# A minibinder against a probable cytosol aminopeptidase

The starting design was a 66-residue minibinder modelled against a probable cytosol aminopeptidase from Acidimicrobiales, or possibly one domain of it.

Target: MTDNMLGGDATRPGDVLTIRNGKTIEVLNTDAEGRLVLADALSLASEAKPDAIVDLATLTGACMVALGPKIAGLMGRNDGFLDQVEAASERSGERVWHLPLPGDYRRMVDSSVADMKNIGGSYGGALTAGIILGEFVADGIAWAHLDIAGPAFTDSDDAELTRGGTGFGVRLLLELVTAFQVPQAG

Starting design: LYIINHGHFDEDLLDLEVDDDDDDDDDDVIVDEGGDTIIIRLNLDNPEDRRNQFVRLYRRALRRRR

The predicted pose of the binder on its target:
């Protein structure tokens, strides 16, 4: 029997959680817990008022369906910062593709009992997940979200490094850090 | 710059020789109770320090992750 007693609070369907920044999330899918954990982390990072935040997460199966096993989804705000992430992608060879955060999709995560819900229906799951996360990045902070659900794992047998976790993002982050320029306010 | 990672990292990709004498590194790294989320705070004002700071803090985060 698996032990699913974790540190911190366990969630169940129908729960409303208060995130570190005070916003609330109705939990409708406990398998989508990554965005809850990231919401707290983004809120914590926002308190420091940094020039930029980049997050990487093995977040949605929808992103893997859309982009396949070798390309991460890039979402966020501040086009200059997103351009830096894309340039770091090119220098490192770790591939990204820019996906939108459409404002008119926000209603897909509306909740009658909380500020939002943790899933947004049947369509656009990579985008609605990014929209949820953006609610926890304070205004004025440049932000890049990398959904690495596809490239985080491989089942190819081409090389000894192709099975299991790939470490995707580390080389990209090194290039981003090395060339970093403080993003201009958008 | 804050880096937040929720997922897997391959420690072998960060196997670089770095000086890790900085006692303040613990203030710049947070790992959650489950070990699935790493938060790293970077100060990139000095371009000459950026790579070493990144590798040092990332390794520290991976060591604290259980």
């Amino acid at each position: 029997m698996t032990d699913n007693m974790l540190g911190g609070d366990a969630t169940r369907p129908g729960d409303v959680l208060t995130i570190r920044n005070g916003k609330t999330i109705e939990v409708l899918n406990t398998d989508a817990e990554g965005r809850l954990v990231l919401a707290d982390a983004l809120s914590l990072a926002s308190e420091a008022k940094p020039d930029a935040i980049v997050d990487l997460a093995t977040l949605t199966g929808a992103c893997m369906v859309a982009l396949g096993p070798k390309i991460a989804g890039l979402m966020g705000r501040n086009d200059g910062f997103l351009d830096q992430v894309e340039a770091a992608s090119e220098r490192s060879g770790e591939r990204v593709w820019h996906l939108p955060l459409p404002g008119d999709y926000r209603r897909m995560v509306d909740s009658s009992v909380a500020d939002m819900k943790n899933i947004g229906g049947s369509y656009g799951g990579a985008l609605t997940a990014g929209i949820i996360l953006g609610e926890f990045v304070a205004d004025g902070i440049a932000w890049a979200h990398l959904d690495i659900a596809g490239p985080a794992f491989t089942d190819s047998d081409d090389a000894e490094l192709t099975r299991g976790g790939t470490g995707f993002g580390v080389r990209l982050l090194l290039e981003l850090v090395t060339a970093f320029q403080v993003p201009q306010a958008g | 710059l804050y880096i937040i990672n929720h997922g897997h990292f391959d420690e072998d990709l960060l196997d670089l020789e770095v000086d890790d004498d900085d006692d303040d590194d613990d203030d710049d790294v947070i790992v959650d109770e489950g070990g699935d989320t790493i938060i790293i705070r970077l100060n990139l004002d000095n371009p000459e320090d950026r790579r070493n700071q990144f590798v040092r803090l990332y390794r520290r985060a991976l060591r604290r992750r259980r």

The binder's first strand paired with the target's backbone from A52 to T58. Its Y2, I4 and H6 faced the target helix spanning G34 to A48, while I3 pointed the other way, toward target V54 and L173. The binder's helix laid R50, R51, F54 and Y58 along the target's V170 to F180 stretch.

All structures and binding effects here are predictions, not experimental results. Each round made replacements in the template, the best design so far, and was compared with it.

## Round 1: L1K, I4V, R50K

The predicted effect was strongly negative. The variant could not be placed reliably, so its contacts are unknown. In the template, L1 touched target A52, I4 sat against A41, L42 and D55, and R50 hydrogen-bonded to the backbone of V177, T178 and F180. Lost packing or hydrogen bonding may have contributed.

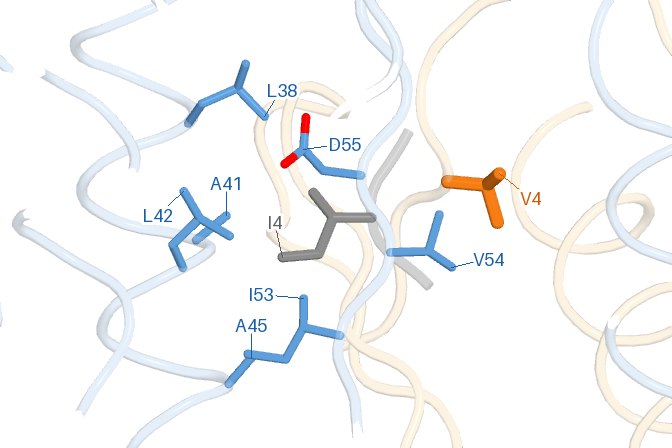
I4V laid onto the template's pose near target A41, L42 and D55, with the old side chain gray, the new one orange and target residues blue. These views use one predicted model apiece and draw its polar contacts as dashes; the discussion ignores those that don't recur across predictions.

## Round 2: Y2K, L13N, F54M

These replacements had a strongly negative predicted effect. K2 kept the strand pairing but lost tyrosine's contact with target A48, and N13 left G167. M54 still reached target L173, L174 and V177. The pose shifted, and contacts with target V37, V54 and F153 loosened. Polar side chains may have suited these nonpolar surfaces poorly.

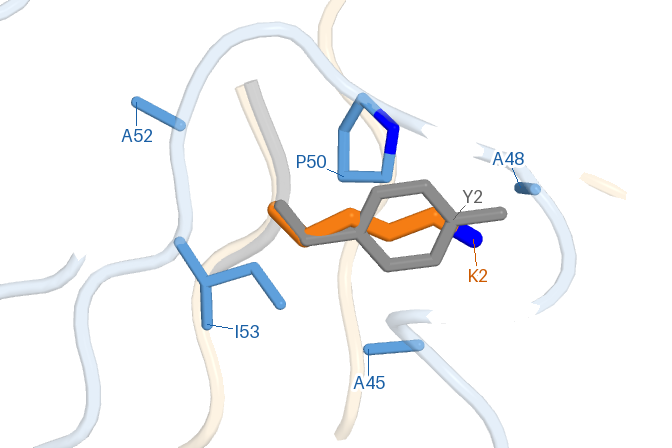
Y2K beside target A45, A48, P50 and I53.

## Round 3: I3V, I4Y, L13V

The predicted effect was negative. V3 held target L173 but lost V54, and V13 left G167. Y4 gave up target L42, reaching A45 and I53 and hydrogen-bonding to the A45 backbone. Its ring may have been too bulky for isoleucine's place, since nearby packing on target V37 and L38 also slipped.

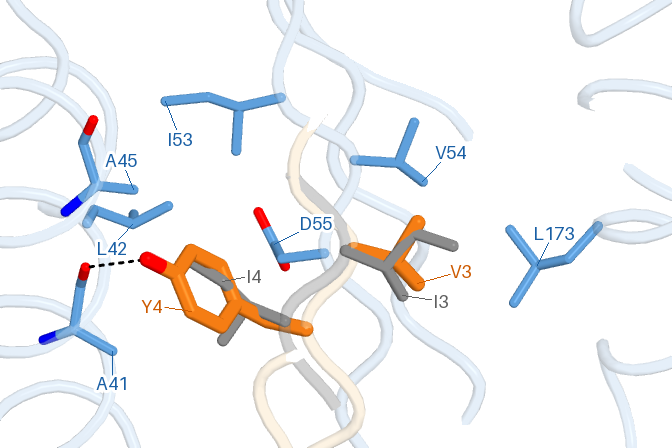
I4Y and I3V among target A41, L42, A45, V54 and L173.

## Round 4: D10M, E33Q, F54Y

The prediction was essentially unchanged, and the template stayed. M10 settled against target G167 and V170, while binder L13 lost G167, perhaps an even trade. Y54 preserved phenylalanine's packing and added a hydrogen bond to the target's V170 backbone. Position 33 had no stable contact in either form.

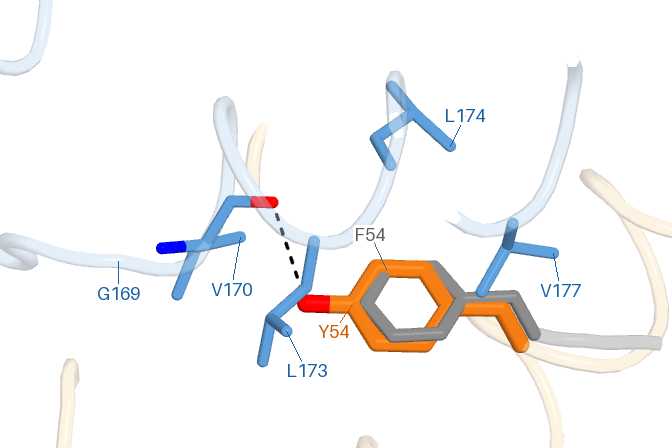
F54Y against target V170, L173, L174 and V177.

## Round 5: I4R, L14A, L44F

Together these were strongly negative in the prediction, and no dependable pose emerged. Arginine put a long, charged chain where I4 had met target A41 and L42, and alanine shortened the side chain touching V170. Either could have hurt, as could a ring where binder L44 had met target V177 and F180.

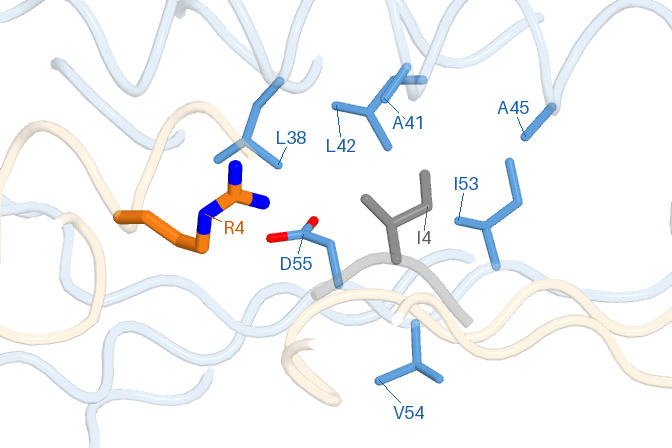
I4R laid onto the template's pose near target A41, L42 and D55.

## Round 6: N5H, H8Y, R50L

The predicted effect was positive, and all three replacements entered the template. H5 rested on target L56, which asparagine had only grazed. Y8 kept target F153 and added T58. L50 gave up arginine's hydrogen bonds and its T178 contact but stayed on V177 and F180, nonpolar partners that plausibly suit leucine.

Elsewhere, binder L1 reached target F180, L13 reached V170, and binder L42 took over V177 from binder L44. Broader packing may explain the gain, though no single replacement can be credited.

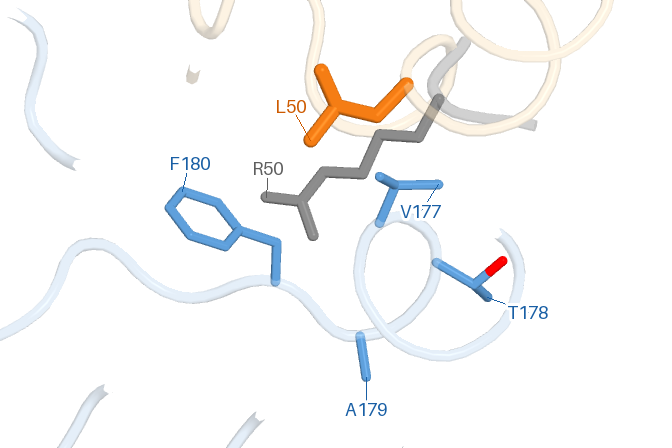
R50L beside target V177, T178 and F180.

## Round 7: H6V, Y8T, F54V

This round's predicted effect was strongly negative. Each ring became a small branched side chain and lost reach. V6 kept its backbone pairing but left target G34, T8 lost T58 and F153, and V54 of the binder lost target L173. Extra packing by I4 evidently did not compensate.

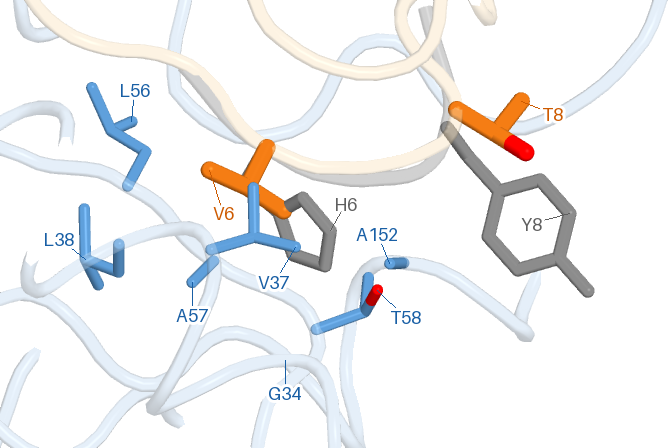
H6V and Y8T near target G34, L38, A57 and T58.

## Round 8: I3V, L13I, L16Y

The predicted effect came out positive, and this variant became the template. V3 kept target V54 and L173, I13 kept V170, and position 16 still had no lasting contact. The contacts do not explain the gain. I3V had also appeared in round 3, so its own contribution remained uncertain.

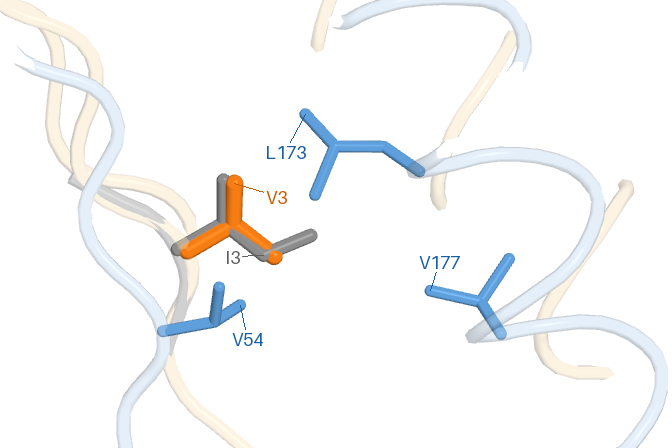
I3V beside target V54, L173 and V177.

## Round 9: G7N, D32M, R51M

A negative predicted effect followed. M32 gained packing on target D40 and A41, but M51 only brushed the helix where arginine had rested on T178. N7, like glycine, hardly reached target T58. The lost T178 contact or reduced loop flexibility may have outweighed the gain.

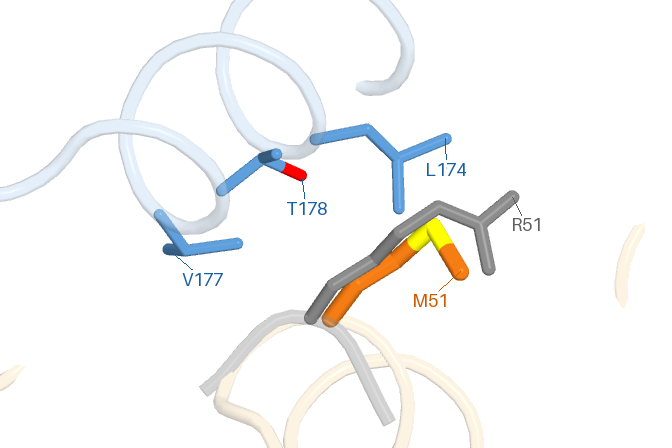
R51M near target L174, V177 and T178.

## Round 10: D32S, E33P, N52D

The predicted effect was neutral, leaving the template in place. D32 had only skimmed target V37, and none of the new side chains held a target contact, which probably explains the tolerance. Binder F54 picked up target V170 without evident benefit.

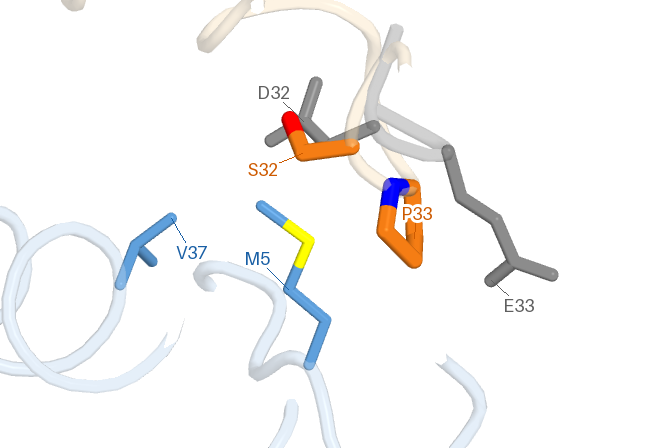
D32S and E33P with target M5 and V37.

## Round 11: I4E, H5Y, F9Q

For this set the predicted effect was strongly negative. E4 kept isoleucine's partners and hydrogen-bonded to the target's L42 backbone. Y5 added target I148 and a hydrogen bond to the F168 backbone. Q9 lost a faint contact with target G165, and Y8 left T58. Despite the new bonds, placing a carboxylate against a partly nonpolar site beside target D55 was plausibly costly.

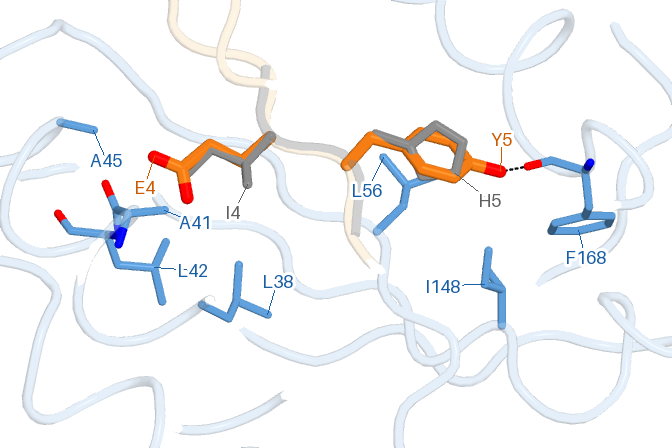
I4E and H5Y among target A41, L42, L56, I148 and F168.

## Round 12: Y2I, R51I, F54Y

The predicted effect was negative. I2 lost target A48 and I53, I51 moved from T178 to L174, and Y54 lost V177. Packing on target V37, L38 and L56 also rearranged or weakened. F54Y had been part of a neutral round, which cast more suspicion on the other replacements without settling the cause.

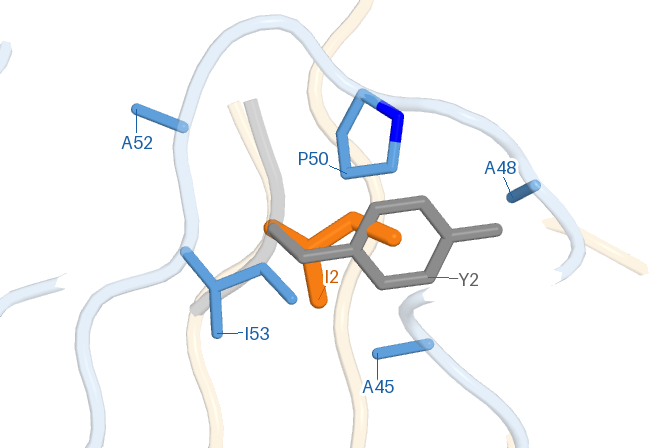
Y2I beside target A45, A48, P50 and I53.

## Round 13: V3I, F9P, G34D

Here the predicted effect was negative. Restored I3 met target V54 and L173 just as valine had, and D34 stayed off the target. P9 lost the slight G165 contact, while H5 left target L56 and Y8 left T58. Proline may have distorted the loop following the paired strand.

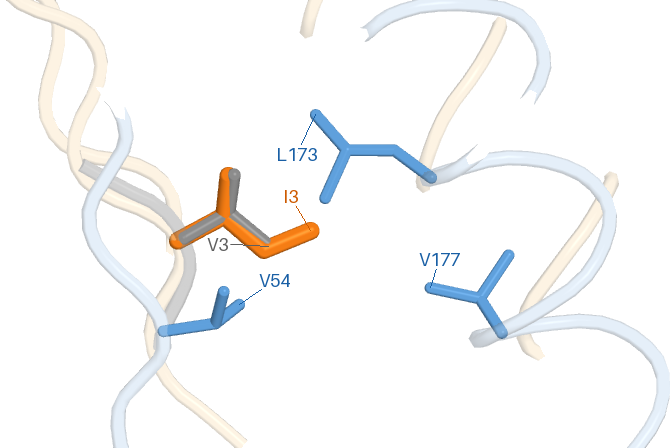
V3I beside target V54, L173 and V177.

## Round 14: Y8L, D10H, L44M

The predicted effect was about nil, so the template was retained. L8 kept target F153, added G165 and exchanged packing on T58 for a backbone hydrogen bond. H10 firmed up contacts with target T166 and G167, M44 stayed on F180, and F9 paired with the G165 backbone. Position 8 apparently did not require a ring.

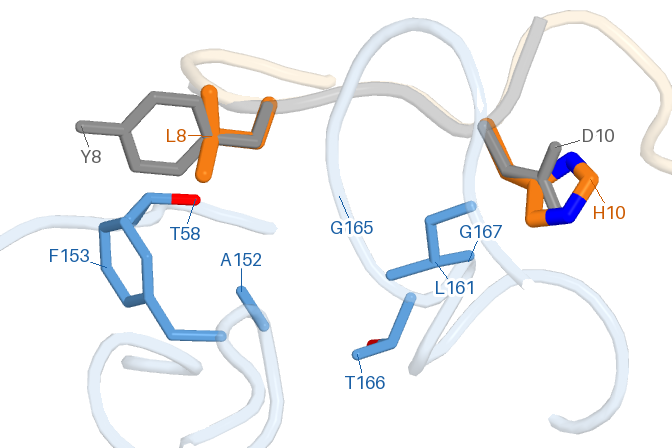
Y8L and D10H near target T58, F153, G165, T166 and G167.

## Round 15: Y2W, F9S, R51K

These gave a negative predicted effect. W2 reached target L44 but lost I53, suggesting that the larger ring sat differently. K51 shifted from target T178 to L174, S9 made only a glancing contact with V170, and binder T37 left target V37.

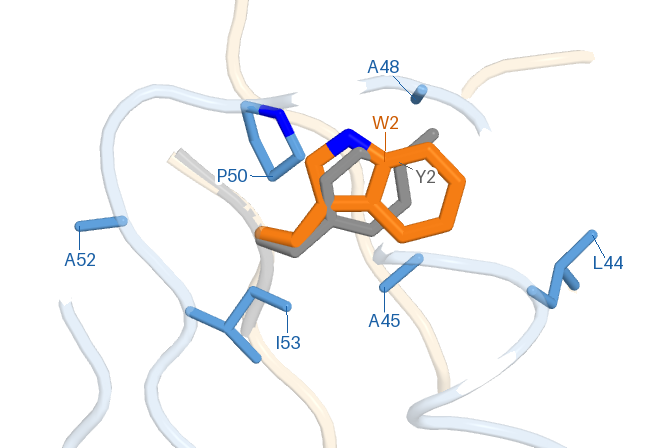
Y2W among target L44, A45, A48, P50 and I53.

## What this target wants from a binder

The best design came from round 8 and had a confidently predicted interface. It differed from the start by I3V, N5H, H8Y, L13I, L16Y and R50L.

Final design: LYVIHHGYFDEDILDYEVDDDDDDDDDDVIVDEGGDTIIIRLNLDNPEDLRNQFVRLYRRALRRRR

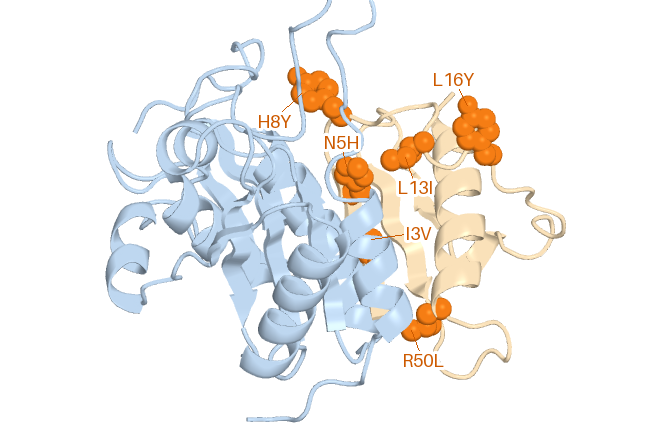
The final complex, with the target pale blue, the binder pale orange and side chains that differ from the start as orange spheres.

Because replacements came in groups, the preferences at individual positions are inferences. The predictions favor a first strand paired with target A52 to T58. They favor tyrosine at binder position 2, spanning target A45, A48, P50 and I53, and isoleucine at 4, against A41 and L42; every variant altering either fared worse. The best design also had a branched nonpolar residue at 3, histidines at 5 and 6, and a side chain at 8 large enough to reach target F153.

Along the target's V170 to F180 stretch, the predictions favor nonpolar packing from binder I13, L14 and L50, an aromatic ring at 54, and Y58. R51 and F9 appear worth keeping, since every round that replaced them was negative, whereas positions 10, 32, 33 and 52 tolerated some change. The models argue against charge at positions 2 and 4, against shrinking the rings at 6, 8 and 54 together, and against assuming that an extra hydrogen bond will improve predicted binding.